# Designing a minibinder against MLP-like protein 423

This site on MLP-like protein 423, from Pentapetalae, posed a mixed chemical problem. A binder had to offer hydrogen bonds to strand backbones, cover aromatic and aliphatic side chains, and accommodate the charges scattered among them.

Target sequence: MASSGKLEVDVAIKSGAKKFWDNIRDSTTLFPKAFPDQYKSIEILQGDGKAAGSIRLFTYAEGSPLVKLSKERIDTVDEAKMEVSYSVIEGDLLKYYKMFKATIAVTPKGDGKLGEMDVRV

Starting binder, 66 residues: MTLIEKAKKNKKKNPKVYKKILKKAKKQKLLSPEEKFIVSQIFNIIALIDDDDDAVSDLIVIITFN

Folding the sequences together gives this model.
Amino acid sequence: MASSGKLEVDVAIKSGAKKFWDNIRDSTTLFPKAFPDQYKSIEILQGDGKAAGSIRLFTYAEGSPLVKLSKERIDTVDEAKMEVSYSVIEGDLLKYYKMFKATIAVTPKGDGKLGEMDVRV
Amino acid sequence: MTLIEKAKKNKKKNPKVYKKILKKAKKQKLLSPEEKFIVSQIFNIIALIDDDDDAVSDLIVIITFN
């Protein structure tokens, strides 16, 4: 049964914004090491794996029973806002969805409330 | 302690964060097995907190699907 929707999570985290941003930007190497029960590998298929237009292949592990392969394109990167967006372009998620997109943004506390209004829709 | 070790610890220490995200998904009727995959990806992102300097930030994750 297909569904459509939006899930938005807005949380305060105990981390410097740039440090957390760097971890997100290094996800290709970090995620399989940190969460080997869910990520078997993340491979760069096109581009450098960080810039817009890059394509990565996610191979999921035993902890992901329904989704085993996903090909993701990085759609946009705004280093100044520390914001990145992705689209799933191929793989098991498209068995369930016609479109699947994600946006991640991190903002320093004190001046970081500027992006909150554009994410609540 | 390495970032990887911190991430594993954060997942073990913060089961309530996962439950909070799952509760929000349930309110939006996002309860299918494939939607639970979505919740787990958000939880993994949150687990990458590096808290060496006491700084605080706002993290926003938006997933849109059709």

The binder set three helices against the target and ran its C-terminal strand between two target strands. All structures and binding outcomes here were computed, with no affinity measurements behind them. At each step a script edited the template, meaning the best binder so far.

Step 1. The edits were I38V and N44F in the third helix and T64V in the strand. I38 had touched target F100, N44 had hydrogen-bonded to target Q38 and Y39, and T64 had paired with target K101. Predicted affinity was lower. Both valines kept the earlier contacts, but phenylalanine could not make the asparagine's hydrogen bonds, a plausible cost.

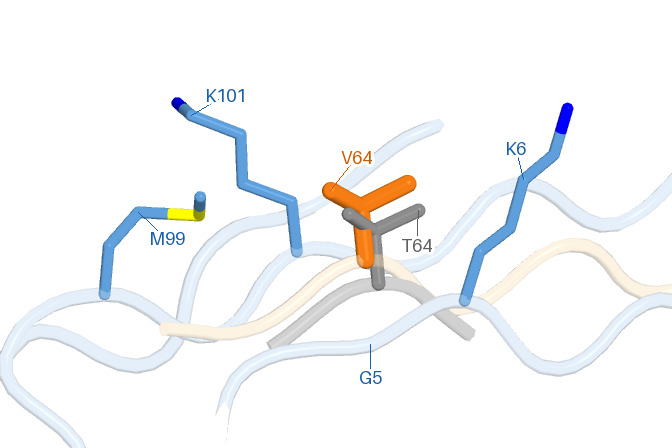
T64V near target K6, M99 and K101, with the old side chain gray, the new one orange and target residues blue. Each close-up shows one of several predicted models, with close polar atoms joined by dashes; the text goes by what most predictions agree on, which may be fewer bonds.

Step 2. K8Y in the first helix came with F37T in the third. K8 had only grazed the target, whereas F37 had rested against target Y60, V67 and L93. The pair was expected to reduce affinity. Y8 found no lasting partner, and T37 reached only target S64, probably leaving the hydrophobic patch poorly covered.

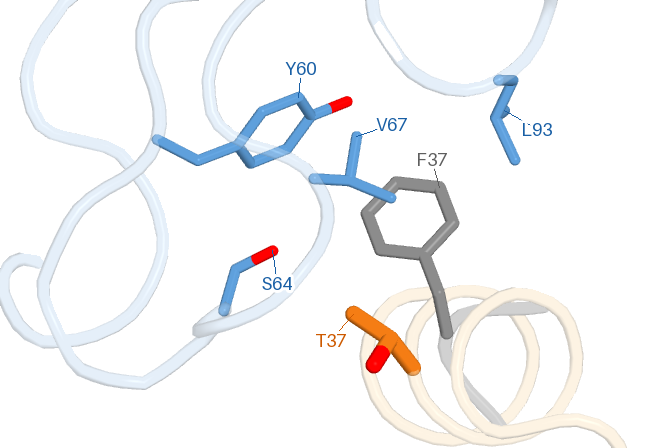
F37T with target Y60, S64, V67 and L93.

Step 3. The strand received S57N and N66L. The S57 side chain had bonded to the backbone of target S15 and A17, and N66 had lain against target S4 and M99. Predicted binding was reduced. L66 preserved its contacts, while N57 lost the bond to A17. Asparagine may have fitted poorly, though neither edit was tested alone.

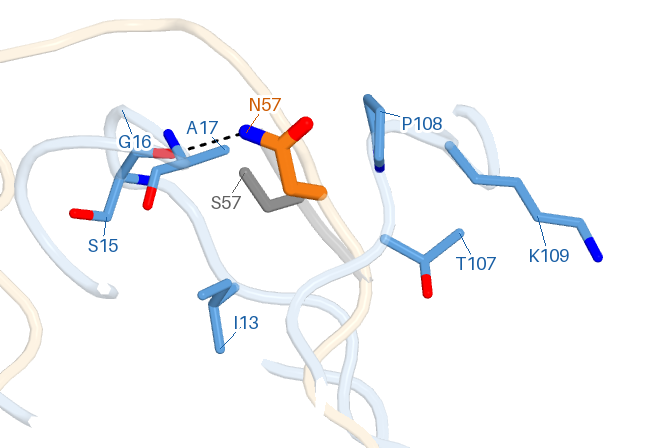
S57N beside target I13, S15 and A17.

Step 4. Next came L31K in a loop, I45Y in the third helix and A55V in the strand. L31 had lacked a steady partner, I45 had touched target F20 and I104, and A55 had paired with target S15. Predicted affinity increased, and this became the template. Y45 met target I24, F31 and I104, V55 added packing against target S15 and G16, and K31 stayed free. Either larger interface side chain could have contributed.

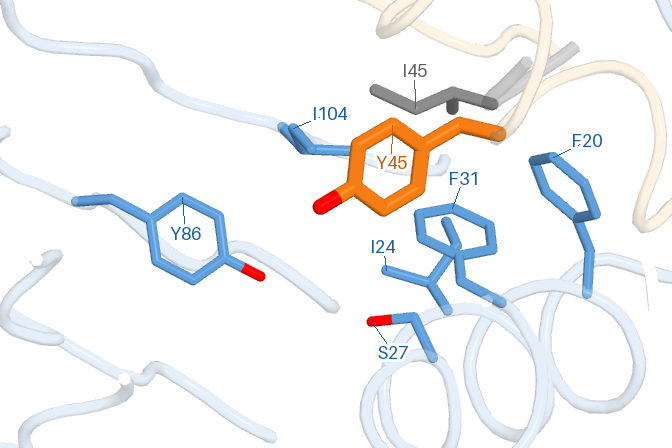
I45Y among target F20, I24, F31 and I104.

Step 5. S57A alone removed the strand hydroxyl that had bonded to the backbone of target S15 and A17. Predicted binding was essentially unchanged, and the template kept serine. Alanine retained the backbone pairing and the packing against target I13 and A17, suggesting that the hydroxyl added little.

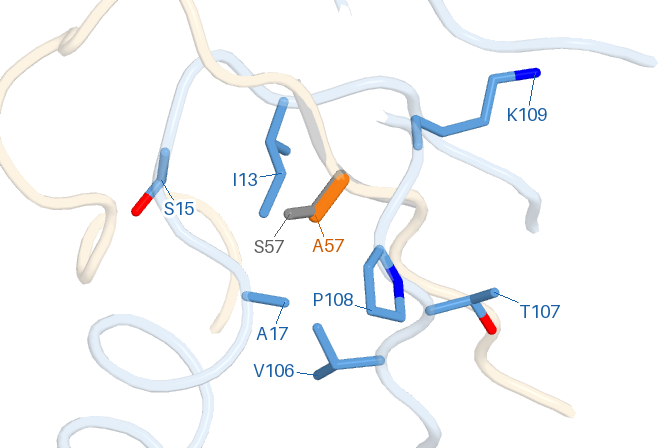
S57A with target I13, S15 and A17.

Step 6. I60V and F65W both altered the strand. I60 had paired with target A105, and F65 had sat between the target's N-terminal segment and its Y97 and F100. Together they were expected to hurt binding. V60 held the pairing and W65 reached target L7, while the first helix lost contacts with target L30 and A34. The local contacts did not explain the result.

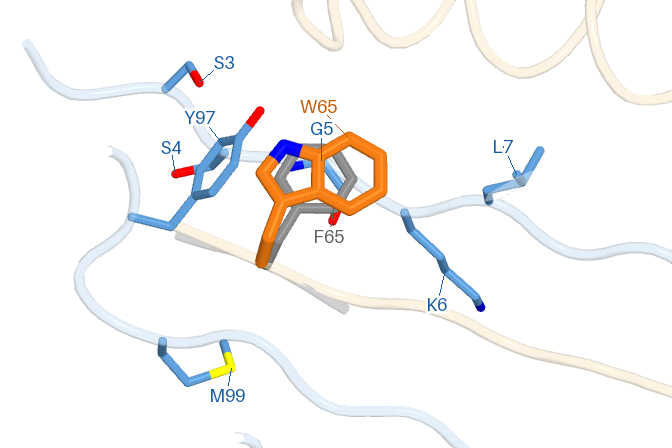
F65W near target S4, G5, K6, L7 and Y97.

Step 7. E34L replaced a third-helix glutamate that had leaned on target Y96. Predicted affinity was higher, and the edit was carried forward. Leucine contacted target L66, L93, Y96 and Y97. This largely nonpolar patch probably suited a hydrocarbon better than a carboxylate, which is costly to withdraw from water.

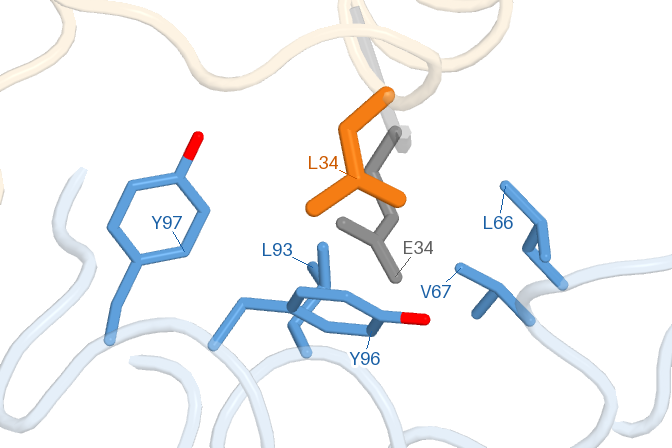
E34L among target L66, L93, Y96 and Y97.

Step 8. The loop edit D54N accompanied V61T and N66D in the strand. D54 had brushed target G112, V61 had paired with target V9, and N66 with target K98 and M99. Predicted affinity decreased. The pairings survived, D66 hydrogen-bonded to target S4, and N54 remained peripheral. A hydroxyl at position 61 may have been unwelcome near nonpolar groups, but the contacts gave no clear cause.

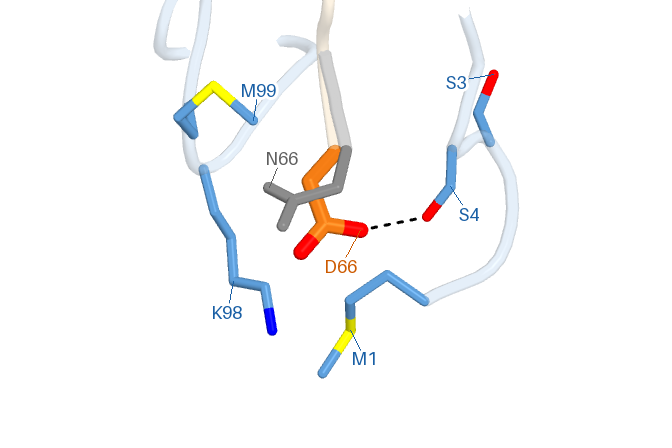
N66D beside target S4, K98 and M99.

Step 9. K20R in the second helix joined S57T and I62T in the strand. K20 had formed a salt bridge with target D118, S57 had nestled against target I13 and A17, and I62 against target K6 and E8. Predicted binding was reduced. R20 lacked the bridge, T57 added target V106, and T62 traded packing on E8 for a hydrogen bond. The lost bridge or packing may have outweighed the gains.

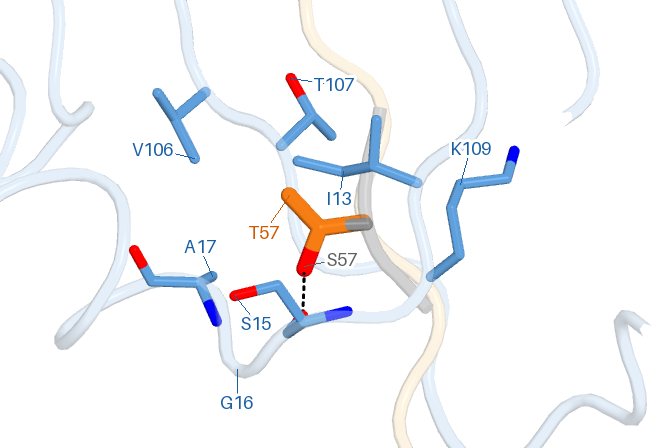
S57T with target I13, S15, A17 and V106.

Step 10. F65W returned, now with I60L. I60 had made only its backbone pairing with target A105, and F65 still lay beside target Y97 and F100. This combination was expected to enhance affinity, and it became the template. L60 added packing against target E8, and W65 again reached target L7. Since step 6 also contained tryptophan, the difference probably lay in leucine versus valine, or in the changed template.

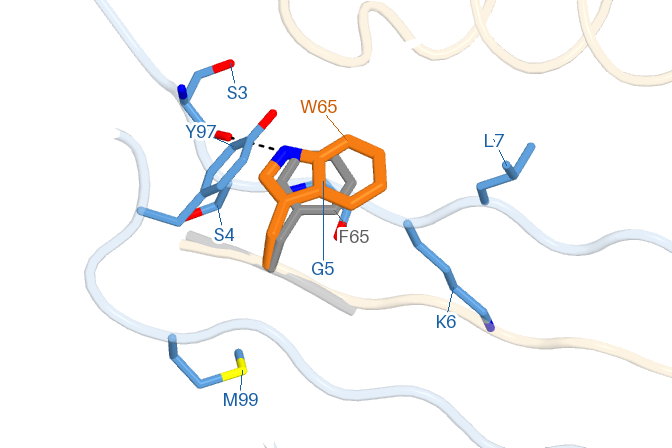
F65W alongside target G5, K6, L7 and Y97.

Step 11. K31F changed the loop and N66I the strand's end. By now K31 lay against target Y96 and Y97, and N66 hydrogen-bonded to target S4. Predicted affinity was much lower. F31 no longer packed against Y97, and I66 replaced the bond to S4 with nonpolar contact. Both positions may have been too exposed for greasy side chains.

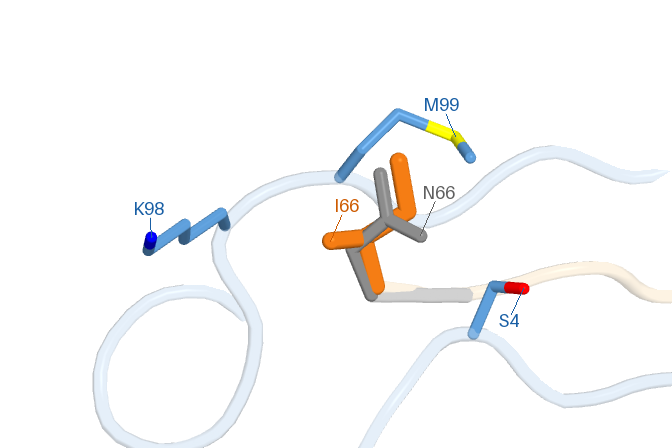
N66I near target S4, K98 and M99.

Step 12. K20Q in the second helix was paired with D58L in the strand. K20 had bridged to target D118, and D58 to target K109 and R120, despite the like charge of target D10 nearby. Predicted affinity decreased sharply. Q20 touched target V119 and L58 touched target D10, V11 and K109, but the salt bridges were gone. Those attractions were probably worth more than the repulsion relieved.

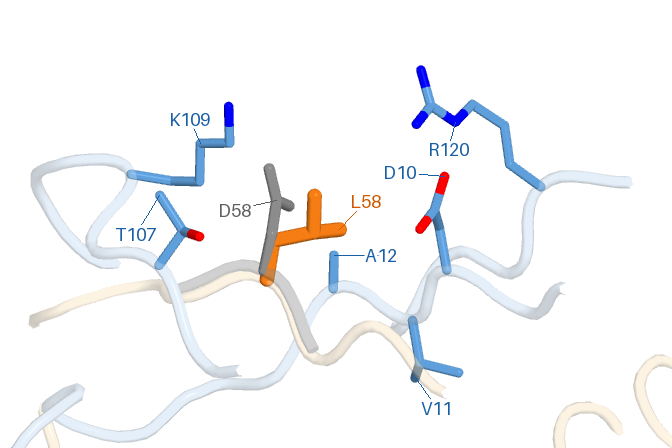
D58L among target D10, V11, K109 and R120.

Step 13. K24L altered the second helix, and S57D and L60Q the strand. K24 had bonded to the backbone of target E8 and R120, S57 to that of target S15 and A17, and L60 had rested on E8. Predicted binding was greatly reduced. L24 scarcely reached the target, D57 exchanged its bonds with S15 for one with target K109, and Q60 bonded to target E8 and D10. Losing the lysine's reach or confining a charge at position 57 could have been responsible.

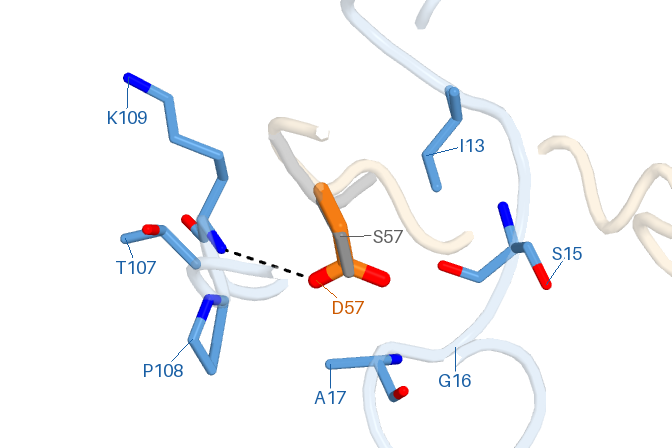
S57D with target S15, A17, P108 and K109.

Step 14. T64V was now tried alone, at a strand position that had touched target K6 and paired with target K101. The edit was expected to hurt binding. Valine kept those contacts and added packing against target M99 and K101, so lost packing was no explanation. Threonine's hydroxyl perhaps suited these lysine-flanked surroundings better.

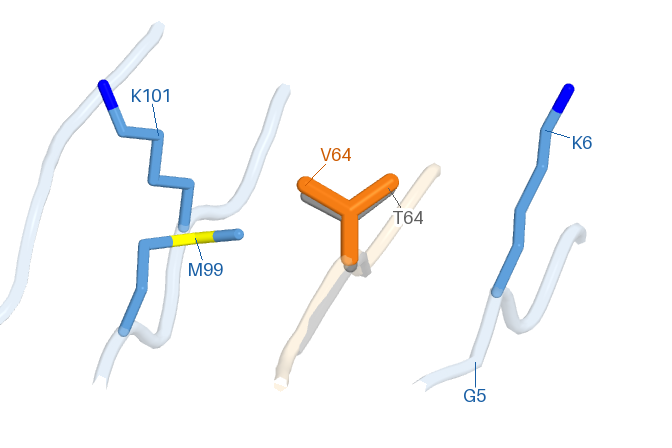
T64V beside target K6, M99 and K101.

Step 15. I21L and L34K changed the second and third helices. I21 had contacted target V9 and V119, and L34 the patch around target L93. Predicted affinity was far lower. L21 lost V119, and K34 lost L93 while keeping its other neighbours. A charge in that patch was a likely cost, consistent with step 7, although I21L may have shared the blame.

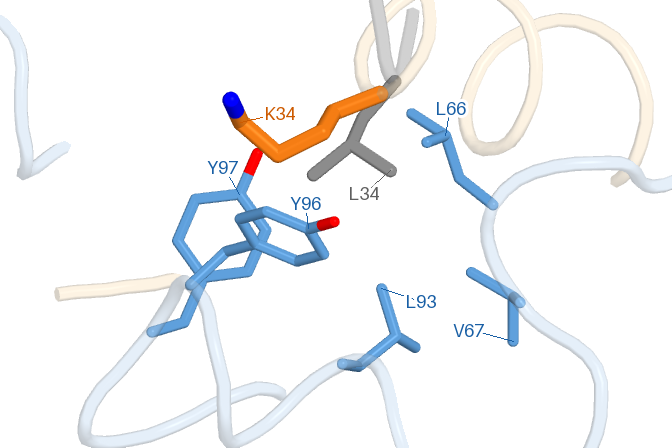
L34K with target L66, L93, Y96 and Y97.

Step 16. Q28A in the second helix came with the reversion Y45I in the third. Q28 had touched target L7, and Y45 target I24, F31 and I104. Predicted binding was improved, and both edits were kept. A28 still met L7, and I45 settled against target F20 and F31. Isoleucine may have spared this nonpolar pocket a buried hydroxyl, which would mean step 4 gained through its other edits, but neither step isolated position 45.

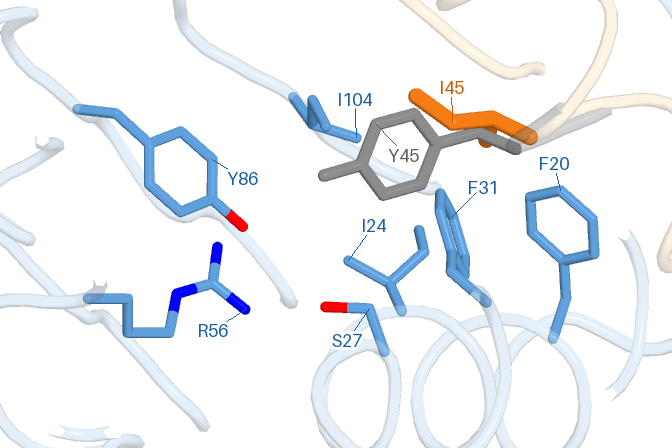
Y45I among target F20, I24, F31 and I104.

That template was the best overall, with a confidently modelled interface and much higher predicted affinity than the start. It carried Q28A, L31K, E34L, A55V, I60L and F65W.

Final binder: MTLIEKAKKNKKKNPKVYKKILKKAKKAKLKSPLEKFIVSQIFNIIALIDDDDDVVSDLLVIITWN

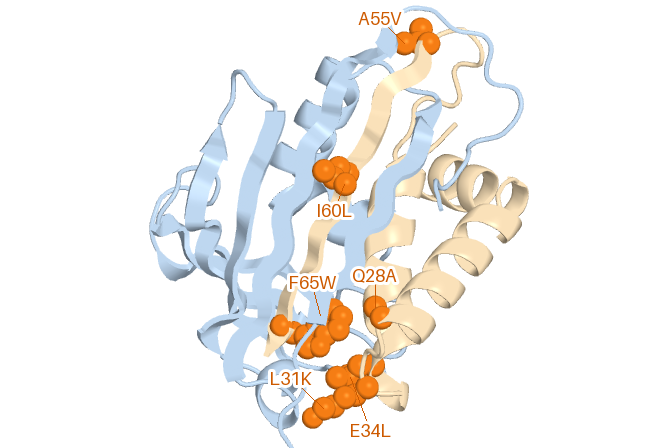
The final complex, with the target pale blue, the binder pale orange and side chains that differ from the start as orange spheres.

What did this target want? The predictions favored a binder strand paired along residues 55 to 66, backed by a third helix with nonpolar side chains at 34, 37 and 45. Leucine at 34 had the clearest support, having been tested alone. The favored binder also combined L60 with W65, kept a small residue at 57, and retained hydrogen bonding through N44 and salt bridges through K20 and D58.

The predictions argued against a charge at binder position 34 and against valine in place of T64. With less certainty, because the edits came in groups, they also disfavored shrinking F37, enlarging S57, removing the salt bridges, or putting hydrophobic residues at 24, 31, 44 and 66. Hydrocarbon was favored where the target was itself nonpolar, and added contact elsewhere was no guarantee of higher predicted affinity.